Side-chain requirements for a minibinder against a DUF306 domain

A binder for the DUF306 domain-containing protein of Hydrogenimonas faces a chemically mixed site. Its strands expose phenylalanines and glycines, while lysines, arginines and a few acidic residues lie around them. Covering nonpolar surface generally favours association, but stripping water from a charged group is costly, and the 81-residue helical minibinder examined here must balance the two. All complexes described are computed models, and the outcomes drawn from them are predictions rather than measurements.

The target sequence is: MIFSLLFGALFFAGCAGTSGPLPVSHTGLCSDRLYGVKWKVVMIDNDTVSLKRAPFVTFSADGKIGGFGGCNSFFGEASVTETAIDFIKIGSTRRFCSGERGVVERRLFSVLKGTKWWQFDEDDNLVIFDDEHRIVLVKSGR

The starting binder sequence is: SDDDIFEYLKEILSEKHAKEALKLVQKIVKQANKGNKKKMQKYFKKLKKVVKGKLKKKEKKDQADMFLDNMEDFVEDVLDD

In silico complex, binder last:
């Protein structure tokens, strides 16, 4: 039961994952795999995200981030190391959305604050987490 | 917030053009909240012209493109509603 073992053993933060040889980025940094990708949010704190238009996060090598929270677009700054992402600030558009879209967006934005650990899981999904929160993101469209 | 968006825009545009761009973002969101899809798209076209036409430095192009791509995703979501 591979799934059960994942509960009992904390993964070390950083560039884990993949079933083959460790991926080699252009600069040799695992964090290079974050950049230029739309990371679709599929899970927040064990709740599956099932919005018609999925939230996503994009990281840029210049320390900028952006994306879609479920209702609004957002723009900001994050500092990325080989083990952590420090979400410095995020601004968003102010469209009103009721219901699940609004709830999901507020939950996502609460996770995109402060310092988080990150890693790739066994399926090369991006996992961003701290002691209280966890989000799972998948590559979008490719 | 609007202040956070304005600070983001000042990194890619002069203060004058960042104010102009912020007003266009505010108009886009206002028309989106009213359901005025055509007016929203009109303001988005203007926003693209300002951001692309008044970029303060060439090395800011990627940041400007990301901003516009994210605004386009917002516009597309509203149109699909």
């Amino acid at each position: 039961m591979i799934f059960s073992l994942l509960f009992g053993a904390l993964f070390f933060a950083g560039c884990a994952g993949t079933s083959g040889p460790l991926p080699v980025s252009h600069t040799g940094l695992c964090s290079d795999r974050l950049y230029g990708v739309k990371w679709k949010v599929v899970m927040i704190d064990n709740d599956t995200v099932s919005l018609k238009r999925a939230p996503f996060v994009t990281f840029s090598a210049d320390g900028k981030i952006g994306g879609f929270g479920g209702c609004n677009s957002f723009f900001g700054e994050a500092s990325v190391t080989e083990t952590a992402i420090d979400f410095i600030k995020i601004g968003s558009t102010r469209r009103f959305c009721s219901g699940e879209r609004g709830v999901v967006e507020r939950r996502l934005f609460s996770v995109l604050k402060g310092t988080k650990w990150w890693q790739f899981d066994e399926d090369d999904n991006l996992v961003i987490f701290d002691d209280e929160h966890r989000i799972v993101l998948v590559k979008s469209g490719r | 917030s609007d202040d956070d968006i304005f600070e983001y825009l000042k990194e890619i545009l002069s203060e004058k053009h960042a104010k102009e761009a912020l007003k266009l973002v505010q108009k886009i969101v206002k028309q989106a909240n009213k359901g005025n899809k055509k007016k929203m798209q009109k303001y988005f076209k203007k926003l693209k012209k300002v951001v692309k036409g008044k970029l303060k430095k060439k090395e800011k192009k990627d940041q400007a493109d990301m901003f516009l791509d994210n605004m386009e995703d917002f516009v597309e979501d509203v149109l699909d509603d």

Each mutant is made from, and compared with, the parent sequence, meaning the best design up to that point. Swaps always refer to the binder.

Following F74E, the modelled complex is far less stable. In the binder's fourth helix, Phe74 rests against target Asn72, Thr93 and Arg95. Glutamate forms hydrogen bonds to target Ser73 and Thr93 and a salt bridge to Arg95, which loses its pairing with binder Asp81. The new bonds probably cannot repay the loss of the ring and the dehydration of a carboxylate.

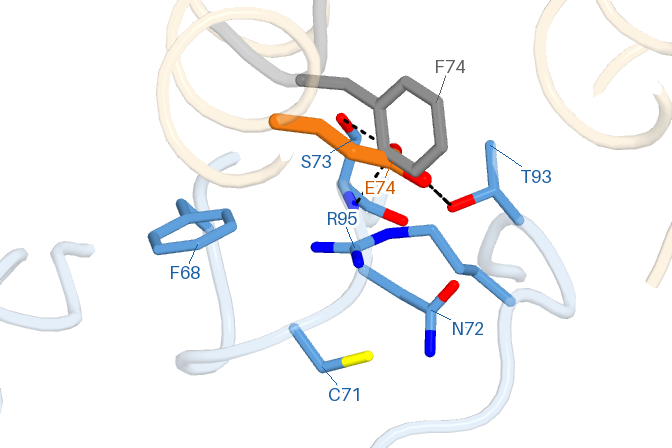
F74E beside target Asn72, Ser73, Thr93 and Arg95, with the old side chain gray, the new one orange and target residues blue. In every panel, a dashed line is a polar contact in that particular model; the text goes by what most predictions agree on, which may be fewer bonds.

The predicted effect of D73E is stronger binding. On the fourth helix, Asp73 touches target Phe56 and pairs with Lys38. Glutamate, one methylene longer, pairs with target Arg53 instead and lies against Arg53, Phe56 and Phe68, suggesting that extra reach improves packing. This mutant becomes the parent sequence.

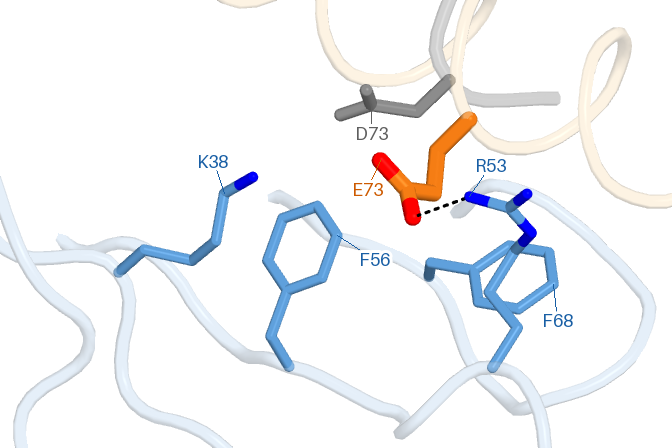
D73E with target Lys38, Arg53, Phe56 and Phe68.

D4W yields a binder predicted to match the parent sequence. Asp4, in the first helix, contacts target Gly91, and tryptophan extends to Lys89 and Ile90 as well. The wider contact brings no evident benefit, and the swap is not kept.

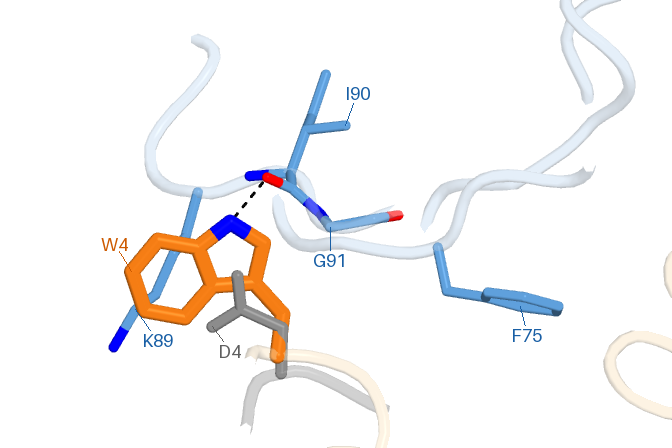
D4W with target Lys89, Ile90 and Gly91.

Following F74R, the complex is predicted to be much less stable. The mutant cannot be placed reliably, so its contacts are unknown, although a positive charge in place of the ring may be repelled by target Arg95.

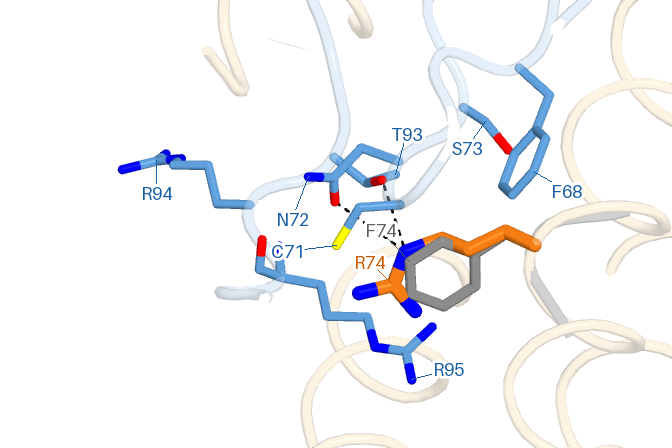
F74R with target Asn72, Thr93, Arg94 and Arg95.

The expected effect of E76R is that binding gets neither stronger nor weaker. Both side chains at this fourth-helix position only graze target Arg53, which may explain why reversing the charge matters so little. Binder Glu76 stays.

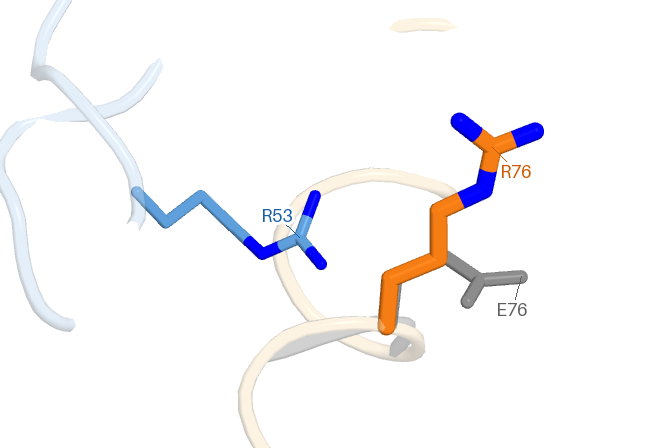
E76R with target Arg53.

F74Y yields a far looser binder in the prediction. Tyrosine meets target Asn72, Thr93 and Arg95 just as phenylalanine does, so the contacts do not explain the loss. Possibly the site lacks room or a bonding partner for the hydroxyl.

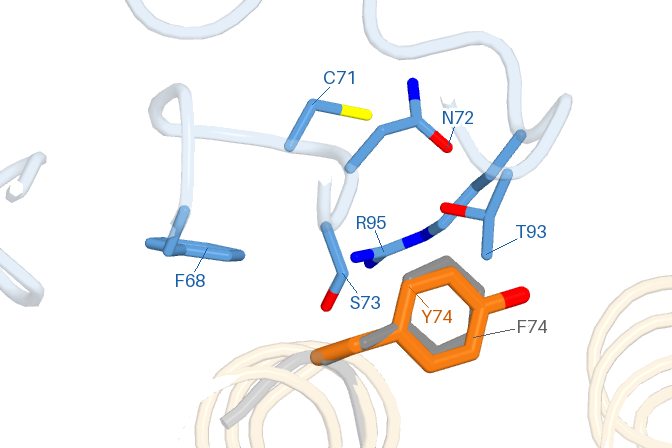
F74Y with target Asn72, Thr93 and Arg95.

Following F74N, the computed complex is far less stable. Hydrogen bonds to target Thr93 and Arg95 replace the ring's packing, and binder Asp77 loses its salt bridge to target Arg53. Polar bonds again seem a poor substitute for nonpolar contact here.

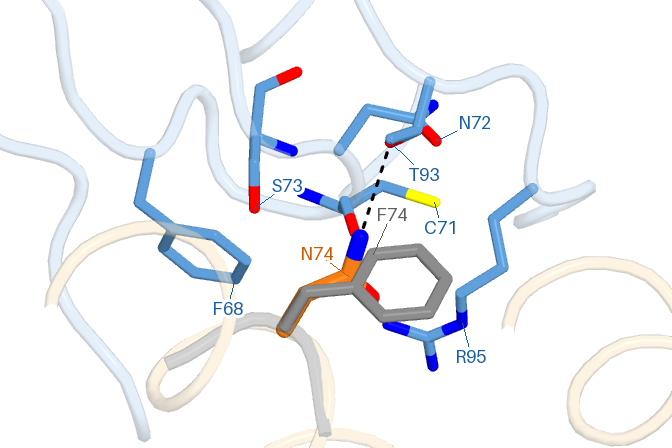
F74N with target Asn72, Thr93 and Arg95.

V29E is expected to leave binding about as it is. Val29, in the second helix, sits against target Thr93 and Arg94. Glutamate keeps both contacts and hydrogen-bonds to the Arg94 backbone, while binder Asp2 gains a salt bridge to that arginine. Desolvation may offset these gains, and valine is retained.

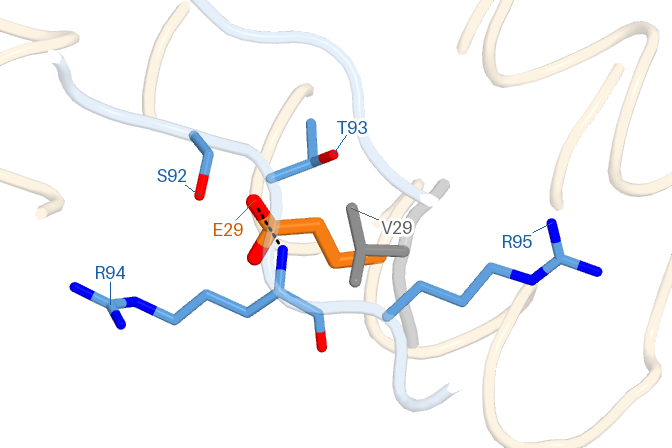
V29E with target Thr93 and Arg94.

V78W yields what is predicted to be a much looser binder. Val78, late in the fourth helix, touches target Arg95, as does tryptophan. Binder Phe74, however, loses contact with target Thr93, which binder Ile5 now touches. The bulky indole may disturb the seating of the nearby phenyl ring.

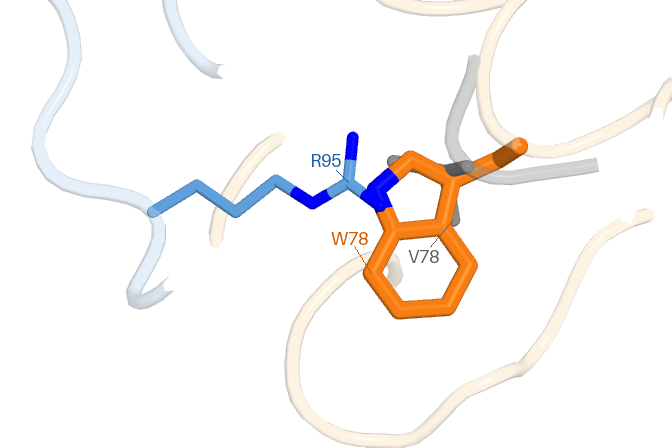
V78W with target Arg95.

Following V78F, the modelled complex is much less stable. Contact with target Arg95 persists, but binder Phe74 again parts from target Thr93, and target Arg53 loses both its packing with binder Glu73 and its salt bridge with binder Asp77. The two aromatic swaps together suggest that position 78 has little spare room.

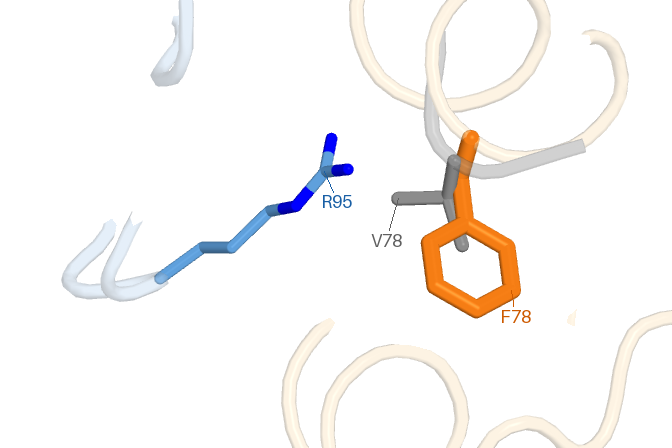
V78F with target Arg95.

The predicted effect of I5Q is weaker binding. Both residues at this first-helix position reach target Phe75, but with glutamine, binder Phe67 no longer does. Binder Asp4 also leaves target Gly91, and the backbone hydrogen bond from binder Asn70 to target Ser73 disappears. Isoleucine may therefore help to hold the first and fourth helices in place, and it remains.

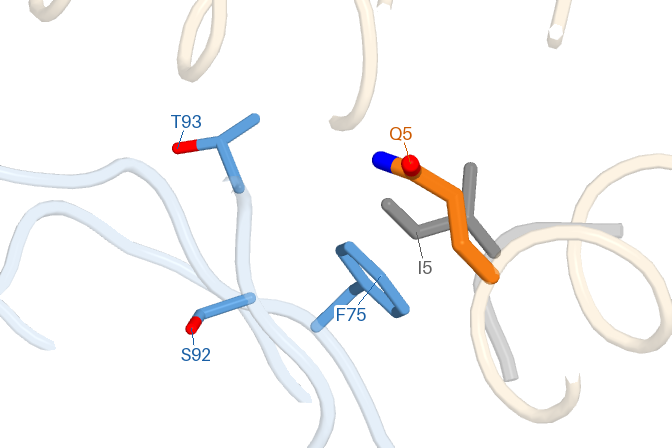
I5Q with target Phe75, Ser92 and Thr93.

F74D yields a far looser binder by prediction. No dependable arrangement of the complex emerges, so contacts cannot explain the result. Like every other replacement tried here, aspartate introduces a polar group where the site apparently prefers plain hydrocarbon, and binder Phe74 is retained.

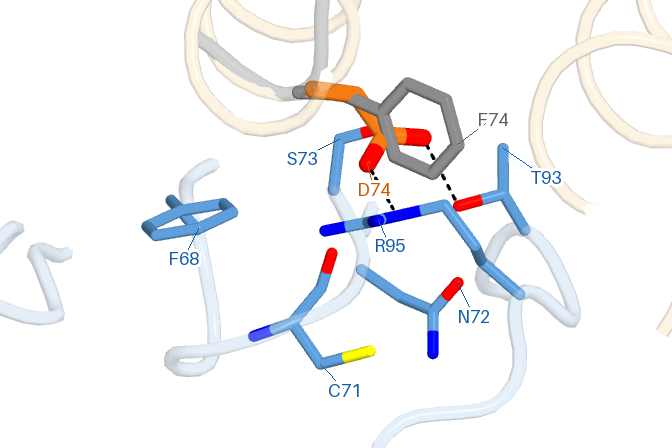
F74D with target Asn72, Thr93 and Arg95.

Following E11Q, the modelled complex is about equally stable. Glu11, in the first helix, forms a salt bridge with target Lys64 but lies near the like charge of target Glu77. Glutamine hydrogen-bonds to Lys64 instead, so the lost attraction and the relieved repulsion may cancel. The parent sequence is unchanged.

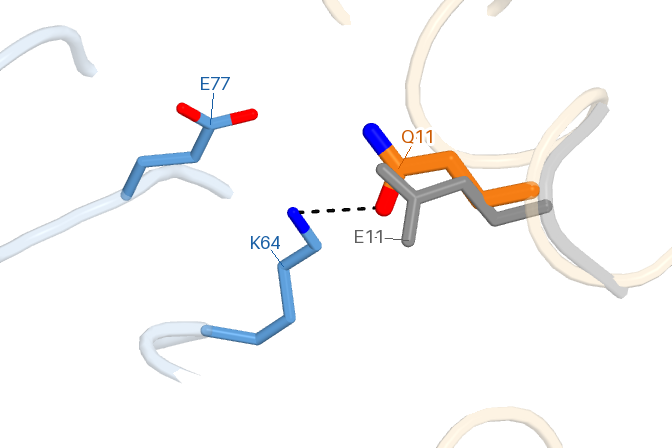
E11Q with target Lys64 and Glu77.

The expected effect of Q63L is that binding gets stronger. Gln63, on the fourth helix, scarcely reaches target Asp62 and Lys64, whereas leucine settles against both. Charged side chains have hydrocarbon stems, which probably give leucine a suitable surface. The swap joins D73E in the parent sequence.

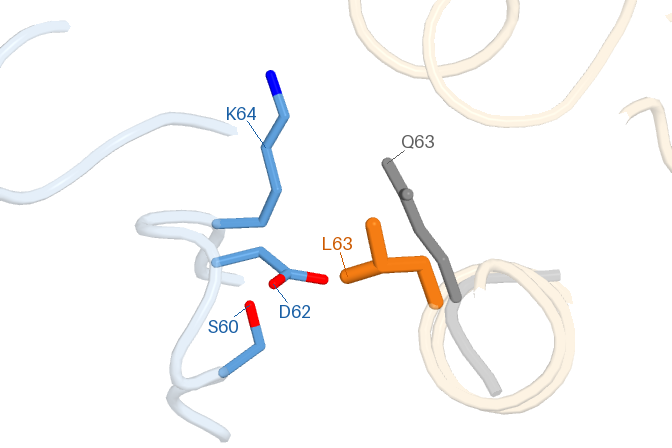
Q63L with target Ser60, Asp62 and Lys64.

M66Q and N70I, applied together to the fourth helix, yield a binder predicted to be tighter. Binder Met66 lies against target Thr58, Ser60, Lys64 and Ile65, and glutamine trades that packing for a hydrogen bond to Thr58. Binder Ile70 keeps asparagine's contacts with target Phe56, Gly67 and Phe75 and the backbone hydrogen bond to Ser73, and adds packing against target Gly66 and Ser73.

Elsewhere, binder Asp4 pairs with target Lys89 and binder Glu11 approaches the like charge of target Asp62, while binder Asn33 and Met71 lose their respective contacts with target Phe96 and Thr93. This mutant alone cannot apportion the gain between the swaps, and both enter the parent sequence.

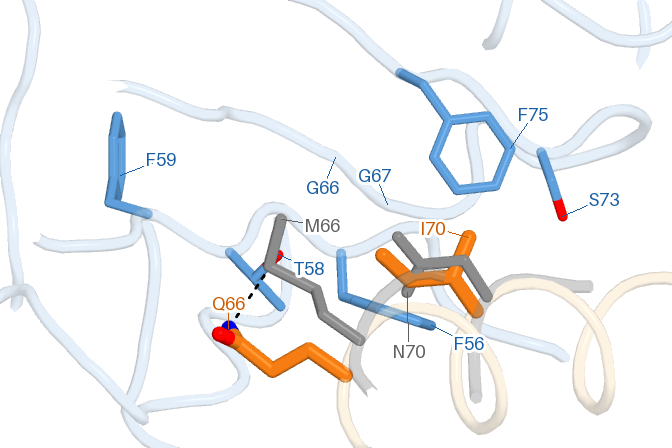
M66Q and N70I with target Phe56, Thr58, Gly66, Gly67, Ser73 and Phe75.

Following E73M, the computed complex is about as stable as before. In this parent sequence, binder Glu73 pairs with both target Lys38 and Arg53. Methionine forfeits those salt bridges but still covers target Arg53, Phe56 and Phe68, supporting the inference that reach and packing matter more here than charge. Glutamate is kept.

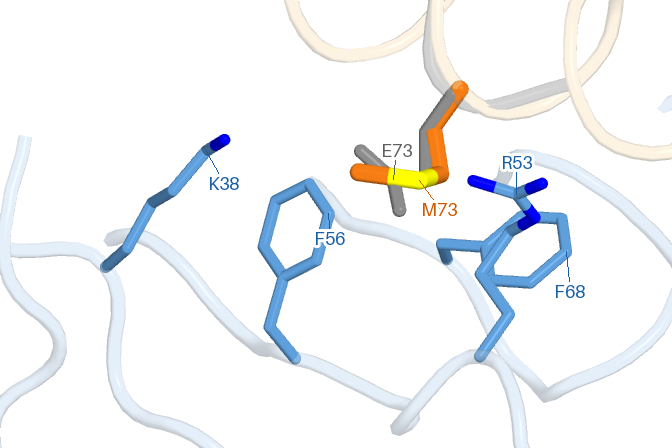
E73M with target Lys38, Arg53, Phe56 and Phe68.

F67M is predicted to make binding neither stronger nor weaker. Phe67, on the fourth helix, leans on target Phe75, which methionine only brushes, and binder Asp4 loses a hydrogen bond to the backbone of target Gly91. The ring contact seems dispensable, perhaps because other binder residues also cover Phe75. The swap is not adopted.

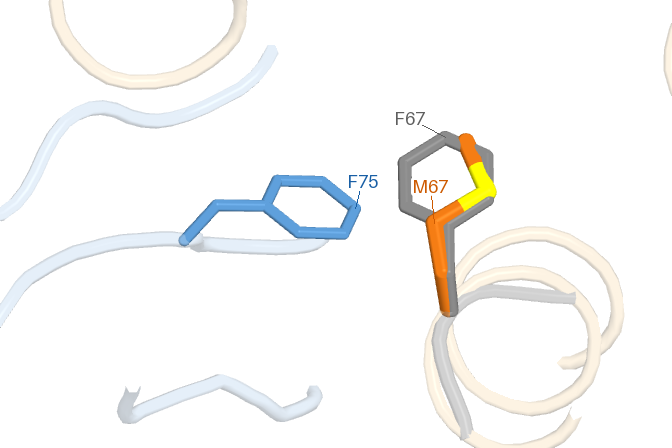
F67M with target Phe75.

Q66M yields a binder computed to be equivalent to the parent sequence. The restored methionine exchanges the hydrogen bond to target Thr58 for packing against Gly36, Lys38 and Thr58, and binder Glu73 loses its salt bridge to Lys38. Because this mutant retains Ile70, the gain from the paired swaps is most plausibly due to N70I. Binder Gln66 stays.

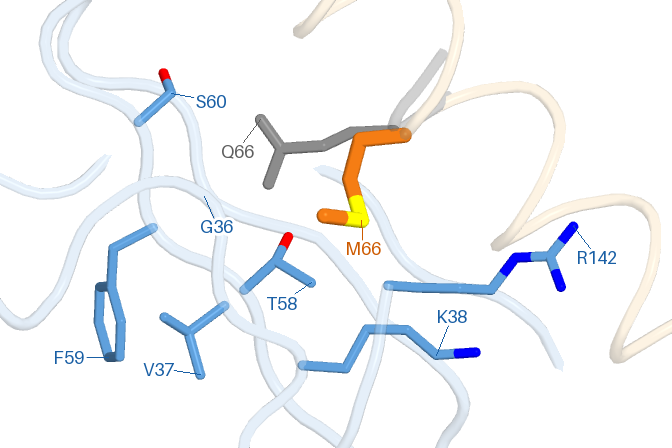
Q66M with target Gly36, Lys38 and Thr58.

The best design overall carries Q63L, M66Q, N70I and D73E. It is predicted to bind far better than the starting sequence, and its interface is modelled with confidence.

Its sequence is: SDDDIFEYLKEILSEKHAKEALKLVQKIVKQANKGNKKKMQKYFKKLKKVVKGKLKKKEKKDLADQFLDIMEEFVEDVLDD

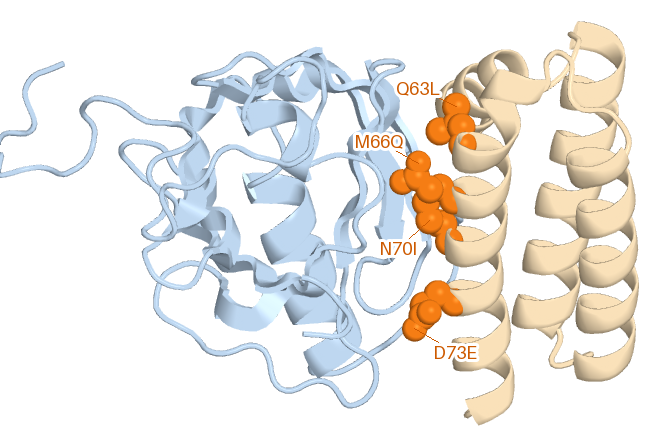
The whole final complex, with the target pale blue, the binder pale orange and the side chains that differ from the start as orange spheres.

The predictions favour an interface carried mainly by the binder's fourth helix, with closely fitted, largely nonpolar side chains. They call for phenylalanine at position 74, against target Asn72, Thr93 and Arg95, and a compact residue such as valine at 78. They also favour isoleucine at 70 over the target's strand glycines, leucine at 63 against target Asp62 and Lys64, and a long side chain at 73, either glutamate or methionine, reaching target Phe56 and Phe68. From the first helix, isoleucine at 5 is preferred beside target Phe75. Binder Asp77, Asp80 and Asp81 form salt bridges with the target's cluster of Arg53, Arg95 and Arg101, although no mutant tests their contribution.

Binder positions 4, 11, 29, 66, 67 and 76 tolerate the alternatives tried. The predictions disfavour polar or charged groups at 74, even tyrosine's hydroxyl, along with aromatic bulk at 78 and a polar amide at 5. On this target, extra hydrogen bonds or salt bridges are not in themselves a reason to expect tighter binding.